Tuning a nanobody against a bacterial monooxygenase

A glutamate on a helix marks one side of this site, beside a run of hydrophobic side chains. It belongs to our target, an antibiotic biosynthesis monooxygenase from an Acidimicrobiaceae bacterium, and the binder is a 126-residue nanobody. Every structure and outcome here is a model's prediction, untested by experiment.

Target sequence: MLIVAGTINVDPADVPLLRAAAALMMAATHQEPGNIEYVFSVSVADPGNVQIFEIWESADDLEKHFTLPHMATFQSTLKELTITGRALHRYEVASSEPM

Starting nanobody: EVQLLESGGGLVQAGDSLRLSCAASGRTSSINSMGWFRQAPGKEREFVAAISLSYGNPYYADSVKGRFTISRDNAKNTVYLQMNSLKPEDTAIYYCAASEEDPYLFYWLEGEYKYWGQGTQVTVSS

Predicted complex (target, then binder):
């Protein structure tokens, strides 16, 4: 089980375009086998800060995700944005328990 | 530390093929992707191609899709760029780049790549 988590910072003027693309990306990604969570969130205090949180059953599921048409479409939108920062990491989950 | 050494550049005619090589040395177990950027005179450096060393997923700039092929030889810590149907517009210094992580989502951004070669010149005459 893997977590992908972190942030993307964009020019605030680009946030409406990113939100529209992210909504389509989330909808398509939720249909992928092996996707457990896939969420983009915009900070209310910093509108250019977008948080990303993903949970995947396996590394192979995540690798397939990057080959799919909706990923290529999303990346085409990302290339149109002014990206001012990014910090994304991949975490291997040792254990997971309900609290 | 990782060092990258490009080779295979040169002067060719339009329509010709050329193969670039980039050999990684040093702490090569720490790198997970390698790729190529290029810089033409008076232009900004631009992404050409990249490949995941672990999974083999290739990525290409739109301008080179169908003409260029990136491949890897992990036993030699080397990646190759096969450049077919070369055009005068392909004239540039070609830089090898490497990253400790696969830059998946942002594969075209220079900032994803930590290690850089010194470059090899490719010149395509008409």
């Amino acid at each position: 089980m893997l977590i992908v988590a972190g942030t993307i910072n964009v020019d605030p003027a680009d946030v409406p375009l990113l939100r529209a693309a992210a909504a389509l990306m989330m909808a398509a990604t939720h249909q992928e086998p092996g996707n457990i969570e896939y969420v983009f969130s915009v900070s209310v205090a910093d509108p250019g800060n977008v948080q990303i949180f993903e949970i995947w059953e396996s590394a192979d599921d995540l690798e397939k995700h990057f080959t799919l048409p909706h990923m290529a479409t999303f990346q085409s939108t990302l290339k149109e944005l002014t990206i001012t920062g990014r910090a994304l990491h991949r975490y291997e989950v040792a254990s997971s328990e309900p609290m | 530390e990782v060092q990258l050494l490009e080779s295979g550049g040169g002067l060719v005619q339009a329509g010709d093929s050329l193969r670039l090589s980039c050999a990684a040395s040093g702490r090569t177990s720490s790198i997970n992707s390698m790729g190529w950027f290029r810089q033409a005179p008076g232009k900004e450096r631009e992404f050409v191609a990249a490949i995941s060393l672990s999974y083999g997923n290739p990525y290409y700039a739109d301008s080179v899709k169908g003409r260029f092929t990136i491949s890897r030889d992990n036993a030699k810590n080397t990646v190759y760029l096969q450049m077919n149907s070369l055009k005068p517009e392909d004239t540039a210094i070609y830089y090898c780049a490497a990253s400790e992580e696969d830059p998946y989502l942002f594969y075209w951004l220079e900032g994803e790549y930590k290690y850089w070669g010194q470059g090899t010149q490719v010149t395509v005459s008409s």

Numbering is sequential along each chain, with no antibody scheme. Initially, the binder's CDR2 loop meets that glutamate, Glu63, while its CDR3 loop reaches from there to target Arg86. Each mutant is built on the best design so far, the incumbent. Swapped residues always belong to the binder, and the residues they touch belong to the target.

1. Problem: In CDR2, Ser52 has no stable contact and Asn57 hydrogen-bonds to Glu63. Can Ser52Arg + Asn57Val be regarded as beneficial? Solution: Yes, the predicted benefit is large, and this becomes the incumbent. The pose shifts: Arg52 forms a salt bridge with Glu63 and leans on Phe66, Val57 meets Thr67, and binder Tyr55 gains a hydrogen bond to Asp60. Charge pairing plausibly helps, though neither swap is tested alone.

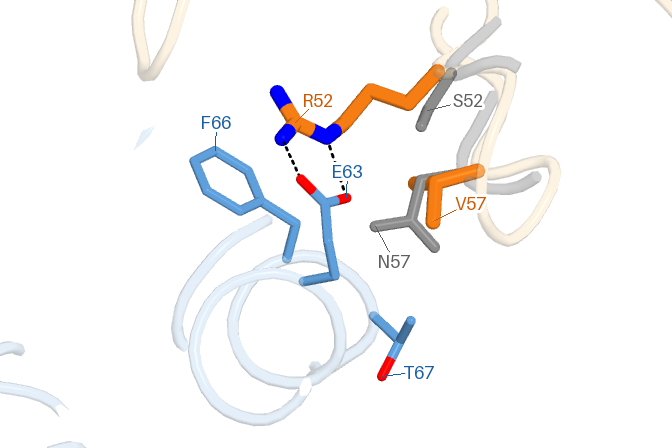
Ser52Arg + Asn57Val near target Glu63, Phe66 and Thr67, with the old binder overlaid on the new pose (old side chains gray, new orange, target blue). Throughout, dashed lines are the polar contacts of just the one model drawn; the discussion ignores those that don't recur across predictions.

2. Problem: Binder Tyr55 lies against Asp60, Glu63, Lys64 and Thr67. In CDR3, Phe106 touches Ile8, Ile83 and Arg86, and Trp108 covers Leu78 and Lys79. Which binds more tightly, Tyr55Val + Phe106Leu + Trp108Phe or the incumbent? Solution: The incumbent, by a wide predicted margin. Val55 loses Asp60 and Lys64, and Leu106 loses Ile8, although Phe108 adds Ile83. Smaller side chains probably fill the site less well.

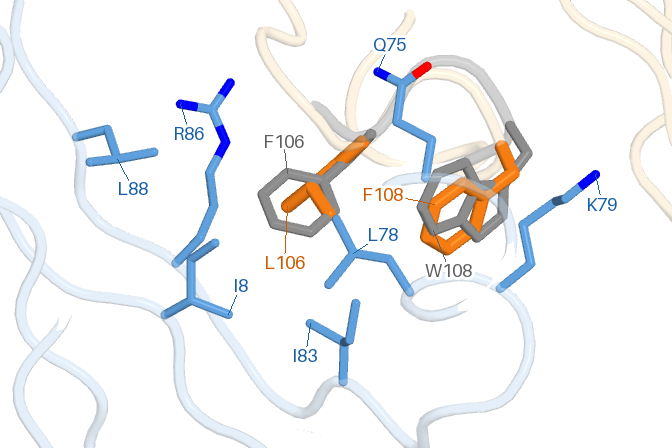
Phe106Leu + Trp108Phe near target Ile8, Leu78, Lys79 and Ile83.

3. Problem: Binder Arg52 pairs with Glu63, and Trp108 rests on Leu78 and Lys79. Could Arg52His + Trp108Phe boost binding? Solution: No, predicted binding falls sharply. The pose moves, His52 holds no contact, and Phe108 trades Leu78 for Gln75. Histidine, shorter and mostly neutral, is probably a poor partner for the glutamate.

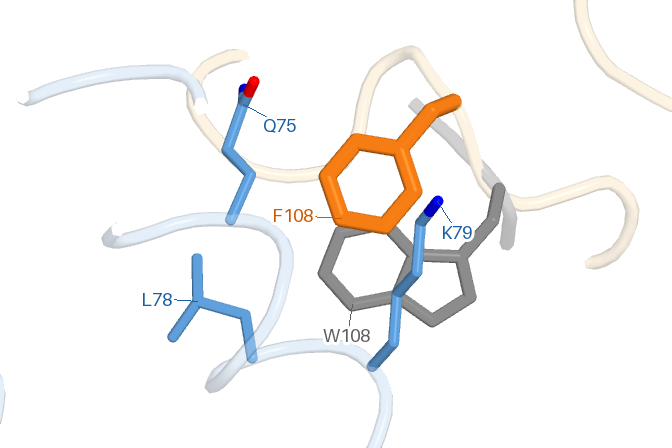
Trp108Phe beside target Gln75, Leu78 and Lys79.

4. Problem: In CDR3, Leu105 nestles among Met71, Phe74 and Leu78, while Tyr107 and Trp108 both meet Lys79. Is Leu105Met + Tyr107Asn + Trp108Gln beneficial? Solution: No, it is predicted to be highly detrimental. Met105 keeps only Leu78, and neither Asn107 nor Gln108 finds a lasting partner. Small amides likely cannot replace broad aromatic surfaces here.

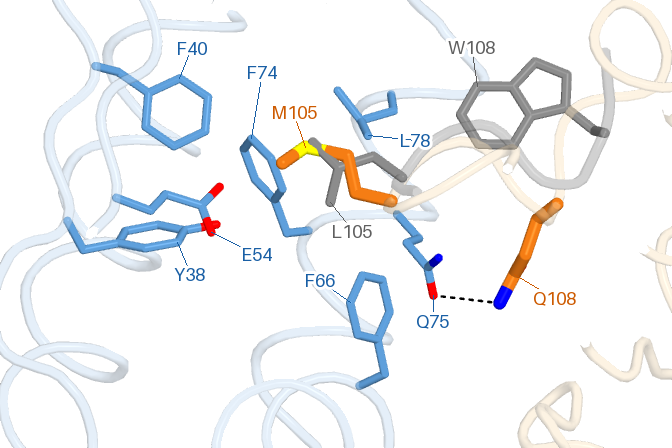
Leu105Met + Trp108Gln with target Phe66, Phe74, Gln75 and Leu78.

5. Problem: Binder Tyr55 hydrogen-bonds to Asp60, while CDR3's Tyr104 bonds to Glu54 amid Val4, Leu62 and Phe66. Compare Tyr55Arg + Tyr104Leu with the incumbent: which binds more tightly? Solution: The incumbent does, in the prediction. Arg55 forms a salt bridge with Asp60 but leaves Lys64 and Thr67, and Leu104 only grazes Phe66 and Gln75. The new charge pair apparently cannot repay the lost packing.

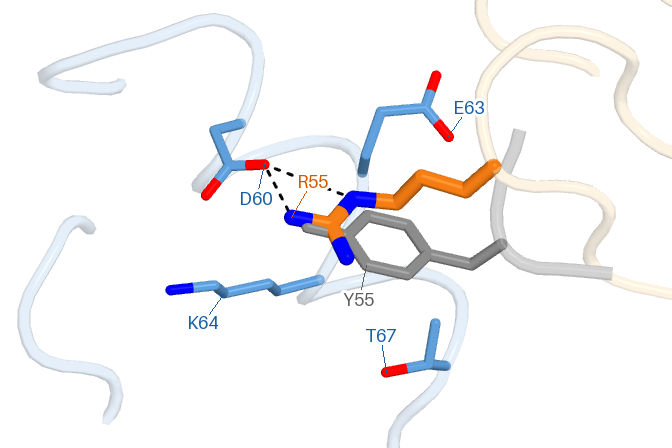
Tyr55Arg beside target Asp60, Glu63, Lys64 and Thr67.

6. Problem: Binder Tyr55 lines the Glu63 helix, Pro103 brushes Arg86, and Leu105 makes a backbone hydrogen bond to Gln75. Could Tyr55Trp + Pro103Thr + Leu105Pro strengthen binding? Solution: No, the computed result is far worse. No reliable pose emerges, so contacts cannot explain it. Proline's constrained backbone at position 105 is one suspect.

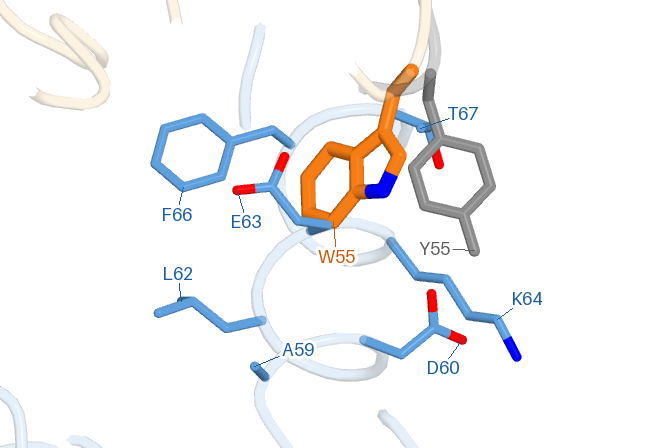
Tyr55Trp overlaid on the incumbent's pose, near target Asp60, Glu63, Lys64 and Thr67.

7. Problem: Binder Tyr104 reaches Val4 and Glu54 on the target's strands, and Glu112 in CDR3 pairs with Arg86. Does Tyr104Trp + Glu112Tyr benefit engagement? Solution: No, the predicted harm is large. Trp104 keeps Phe66 but loses both strand contacts, perhaps through its bulk. Tyr112 touches Arg86 without a salt bridge, although binder Glu101 supplies one.

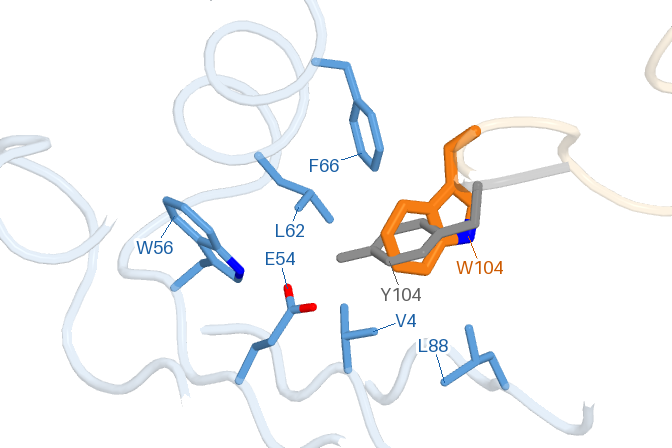
Tyr104Trp among target Val4, Glu54, Leu62 and Phe66.

8. Problem: In CDR2, Ser54 hydrogen-bonds to Glu63 and Tyr59 touches Gln75. In CDR3, Asp102 pairs with Arg90 but sits near the like-charged Glu63. Which binds more tightly, Ser54Arg + Tyr59Gly + Asp102Ser or the incumbent? Solution: The mutant is predicted to, and it becomes the incumbent. Arg54 forms a salt bridge with Asp60, while Gly59 and Ser102 make no stable contacts. Binder Tyr104 trades Leu62 for Leu88. Adding positive charge and removing negative charge probably suits this acidic helix, though the credit cannot be divided.

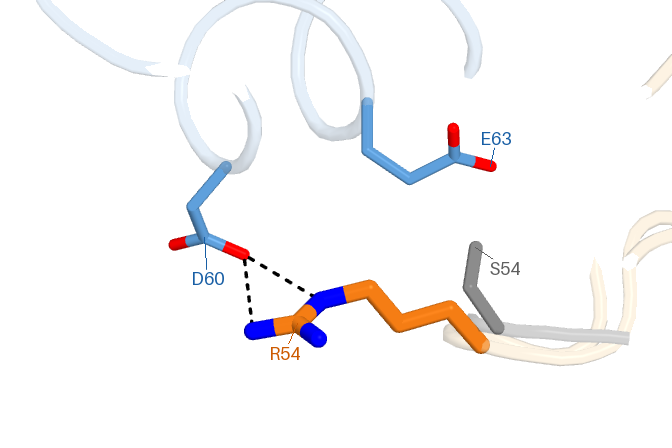
Ser54Arg beside target Asp60 and Glu63.

9. Problem: Binder Tyr55 still stretches from Asp60 to Thr67, and Trp108 now covers Gln75, Leu78 and Lys79. Could Tyr55Ser + Trp108Phe boost binding? Solution: No, modelled binding drops steeply. Ser55 hydrogen-bonds to Glu63 but releases the rest of the helix, and Phe108 loses Gln75. Broad coverage seems to matter more than the new hydrogen bonds.

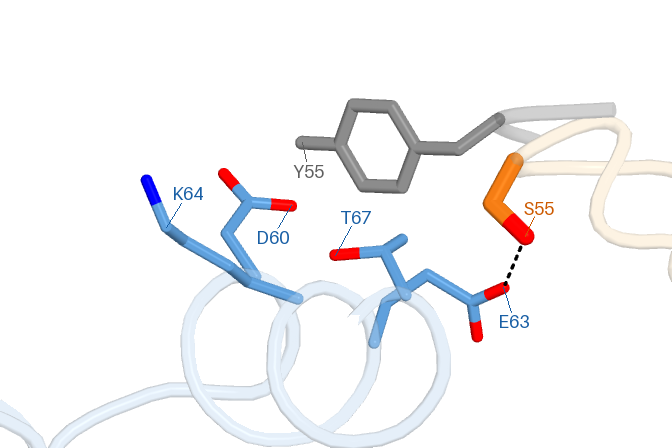
Tyr55Ser with target Asp60, Glu63, Lys64 and Thr67.

10. Problem: Binder Tyr104 and Tyr107 hydrogen-bond to Glu54 and Lys79 respectively, and Glu112 pairs with Arg86. Can Tyr104Val + Tyr107Arg + Glu112Thr be considered beneficial? Solution: No, it is predicted to be very detrimental. The binder cannot be placed with confidence, leaving the cause open. Added positive charge near target Lys79 may contribute.

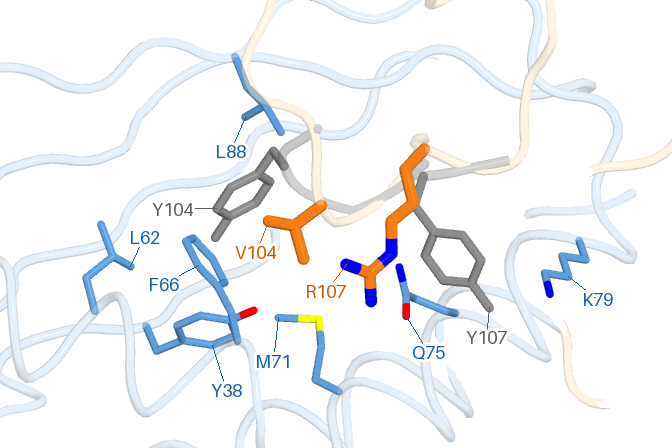
Tyr104Val + Tyr107Arg near target Phe66, Gln75, Lys79 and Leu88.

11. Problem: Binder Arg52 holds Glu63 and Phe66, while Trp108 lies along the Leu78 helix. Compare Arg52Gly + Trp108Val with the incumbent: which binds more tightly? Solution: The prediction strongly favors the incumbent. There is no trustworthy pose to interpret, but trimming large side chains from both loops may remove too much support.

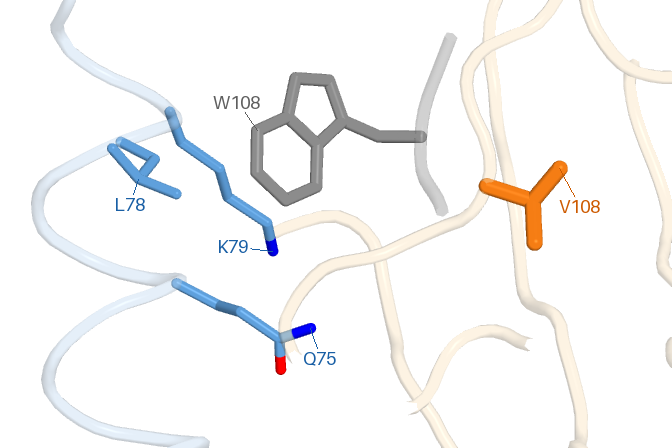
Trp108Val overlaid on the incumbent's pose, beside target Gln75, Leu78 and Lys79.

12. Problem: Binder Tyr55 bonds to Asp60, Leu105 contacts Met71, Phe74 and Leu78, and Phe106 reaches Ile8 and Leu78. Could Tyr55Asn + Leu105Val + Phe106Leu improve binding? Solution: No, a large loss is expected. Asn55 bonds to Glu63 instead, Val105 merely skims Arg86, and Leu106 retains only Ile83 and Arg86. Binder Arg54 also switches from Asp60 to Glu63. Reduced hydrophobic contact is a likely cost.

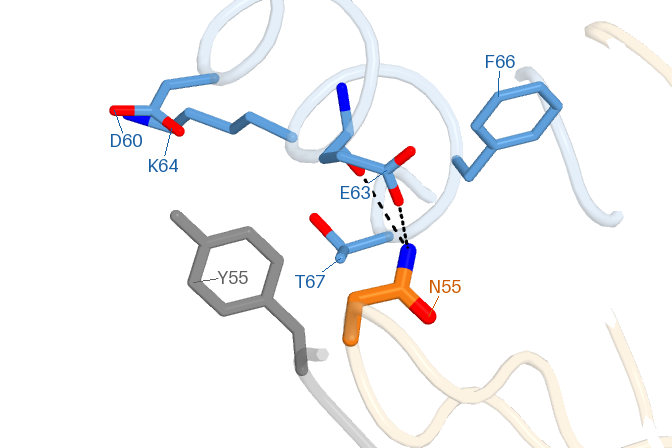
Tyr55Asn near target Asp60, Glu63 and Thr67.

13. Problem: Binder Tyr55 lines the acidic helix, nearby Pro58 has no regular partner, and Phe106 extends to Ile8. Is Tyr55Ser + Pro58Thr + Phe106Leu beneficial? Solution: No, it is predicted to be detrimental. Ser55 hardly meets the helix, Thr58 stays unengaged, and Leu106 misses Ile8. Binder Tyr104 also loses its bond to Glu54, suggesting that the disturbance spreads beyond the swaps.

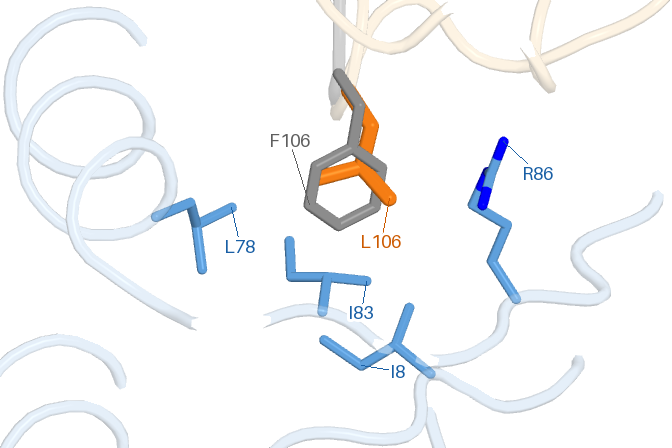
Phe106Leu among target Ile8, Leu78, Ile83 and Arg86.

14. Problem: Binder Arg52 pairs with Glu63, Leu105 sits against Phe74 and its neighbors, and Tyr107 meets Gln75 and Lys79. Which holds tighter, Arg52Glu + Leu105Val + Tyr107Asp or the incumbent? Solution: The incumbent, by a large computed margin. The mutant's pose is too uncertain to read, though repulsion between binder Glu52 and target Glu63 is plausible.

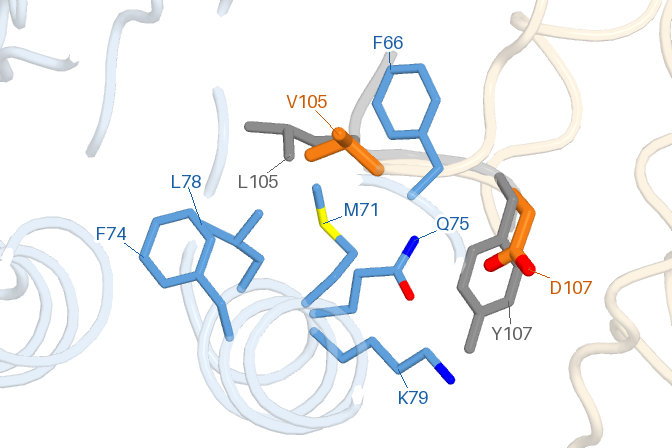
Leu105Val + Tyr107Asp near target Met71, Phe74, Leu78 and Lys79.

15. Problem: Binder Arg52 contacts Glu63 and Phe66, and Tyr107 hydrogen-bonds to Lys79. Could Arg52Lys + Tyr107Ser boost binding? Solution: No, predicted binding is much weaker. Lys52 keeps Phe66 but not the salt bridge, and Ser107 disengages. Positive charge alone may be insufficient at position 52, where arginine offers longer reach and a forked tip.

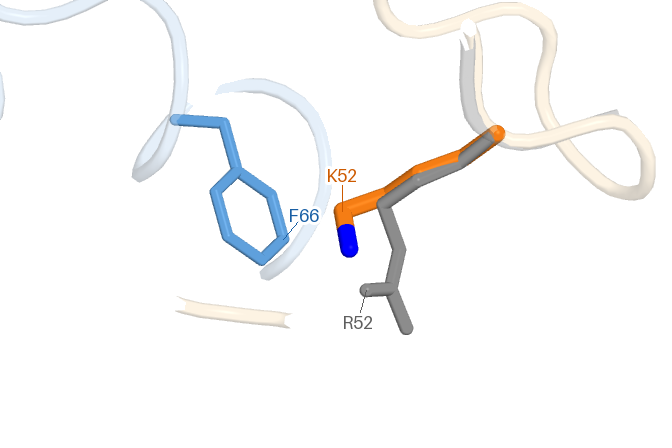
Arg52Lys beside target Phe66, with the old binder overlaid on the new pose.

16. Problem: Binder Tyr55 covers Asp60, Glu63, Lys64 and Thr67, while Pro103 now brushes Phe66. Does Tyr55Arg + Pro103Leu benefit engagement? Solution: No, the modelled penalty is large. Arg55 pairs with both acids but abandons Lys64 and Thr67, and Leu103 finds no partner. Binder Arg54 loses its bridge to Asp60, so the adjacent arginines may compete.

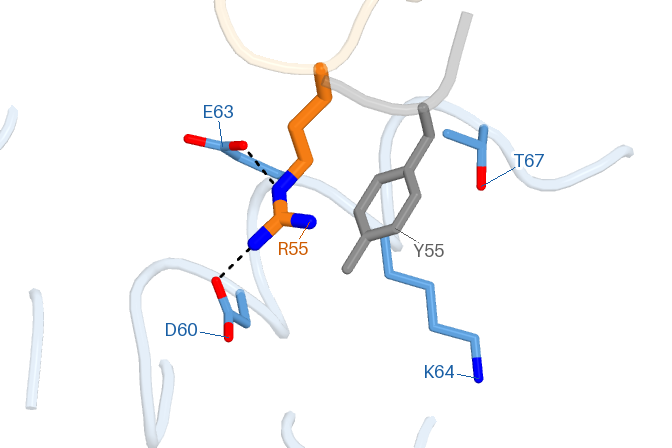
Tyr55Arg with target Asp60, Glu63, Lys64 and Thr67.

17. Problem: Binder Tyr55 spans the acidic helix, Leu105 faces Met71 and Phe74, and Phe106 faces Ile8 and Ile83. Compare Tyr55His + Leu105Phe + Phe106Pro with the incumbent: which binds more tightly? Solution: The incumbent is predicted to, by far. In a shifted pose, Phe105 takes over Phe106's old partners, Pro106 meets Gln75, and His55 keeps only Glu63. Refilling one hydrophobic patch apparently comes at the expense of the other.

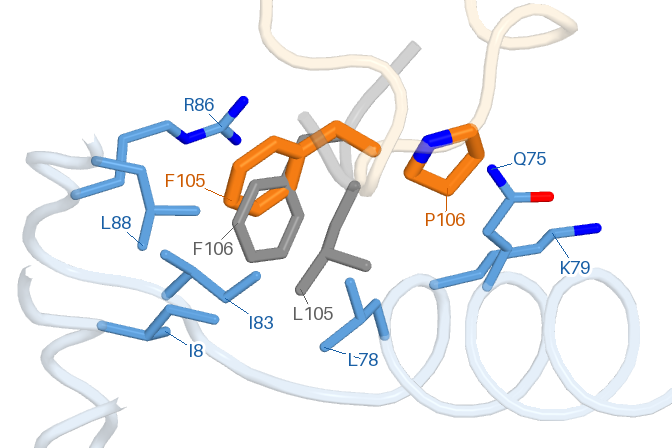
Leu105Phe + Phe106Pro among target Ile8, Gln75, Leu78, Ile83 and Arg86.

18. Problem: Binder Tyr55 hydrogen-bonds to Asp60, and Gly111 in CDR3 grazes Arg86. Could Tyr55Asp + Gly111Ala strengthen binding? Solution: No, it is expected to weaken binding greatly. Ala111 still grazes Arg86, while Asp55 keeps just a faint contact with Thr67. Losing the ring and placing an acid near target Asp60 and Glu63 is the likelier cause.

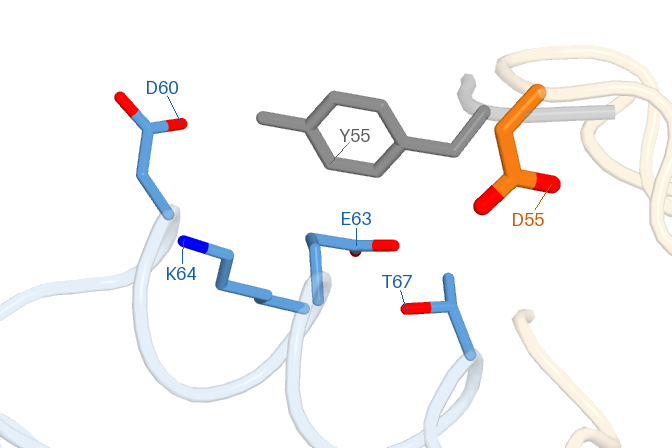
Tyr55Asp beside target Asp60, Glu63, Lys64 and Thr67.

19. Problem: Binder Arg52 pairs with Glu63, Tyr107 bonds to Lys79, and Glu112 pairs with Arg86. Can Arg52Met + Tyr107Phe + Glu112Asp be regarded as beneficial? Solution: No, it is predicted to be strongly detrimental. Asp112 preserves the salt bridge, but Met52 loses contact, Phe107 only brushes Gln75, and binder Arg54 and Tyr55 lose their bonds to Asp60. The missing charge and hydroxyl may both matter.

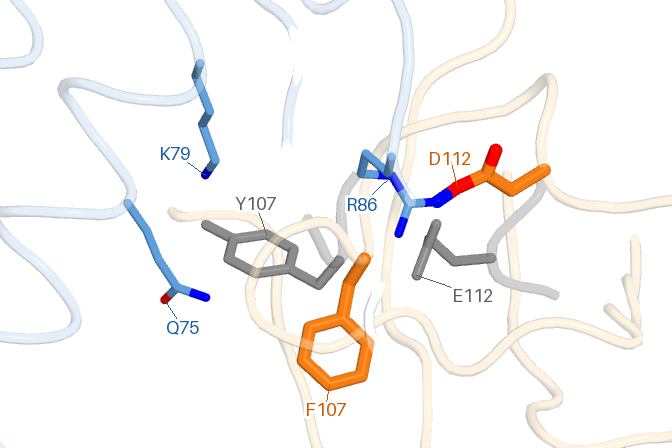
Tyr107Phe + Glu112Asp near target Gln75, Lys79 and Arg86.

The best design is mutant 8, which carries Ser52Arg + Ser54Arg + Asn57Val + Tyr59Gly + Asp102Ser. It is predicted to be far better than the start, with a confidently modelled interface.

Final sequence: EVQLLESGGGLVQAGDSLRLSCAASGRTSSINSMGWFRQAPGKEREFVAAIRLRYGVPGYADSVKGRFTISRDNAKNTVYLQMNSLKPEDTAIYYCAASEESPYLFYWLEGEYKYWGQGTQVTVSS

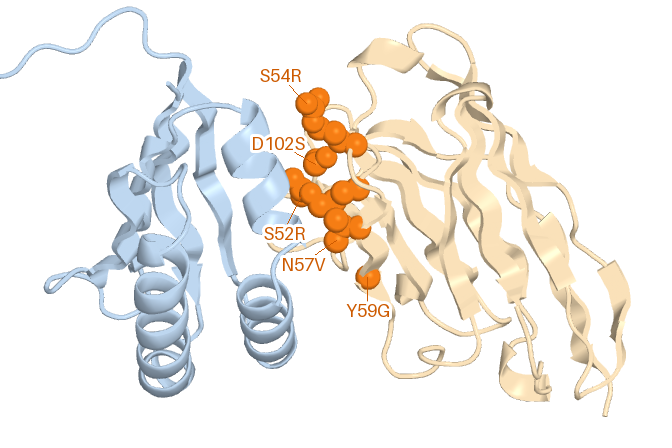
The final complex, with the target pale blue, the binder pale orange and side chains that differ from the start as orange spheres.

What does this target want? Along its acidic helix, the predictions favor a positively charged CDR2: Arg52 paired with Glu63, Arg54 paired with Asp60, Tyr55 lying along the helix, and a compact Val57 against Phe66 and Thr67.

In CDR3, they favor well-fitted hydrophobic and aromatic side chains. Tyr104 reaches the strands and bonds to target Glu54, Leu105 meets Met71 and Phe74, and Phe106 extends to Ile8 and Ile83. Binder Tyr107 and Trp108 cover Gln75 and Lys79, while acidic Glu112 complements Arg86.

The predictions disfavor mutants that shrink these aromatics, put acids at binder positions 52 or 55, or introduce proline at 105 or 106. Because every mutant combines swaps, these preferences are inferred from patterns. Overall, the favored designs match the helix's charge while keeping the aromatic core of the interface intact.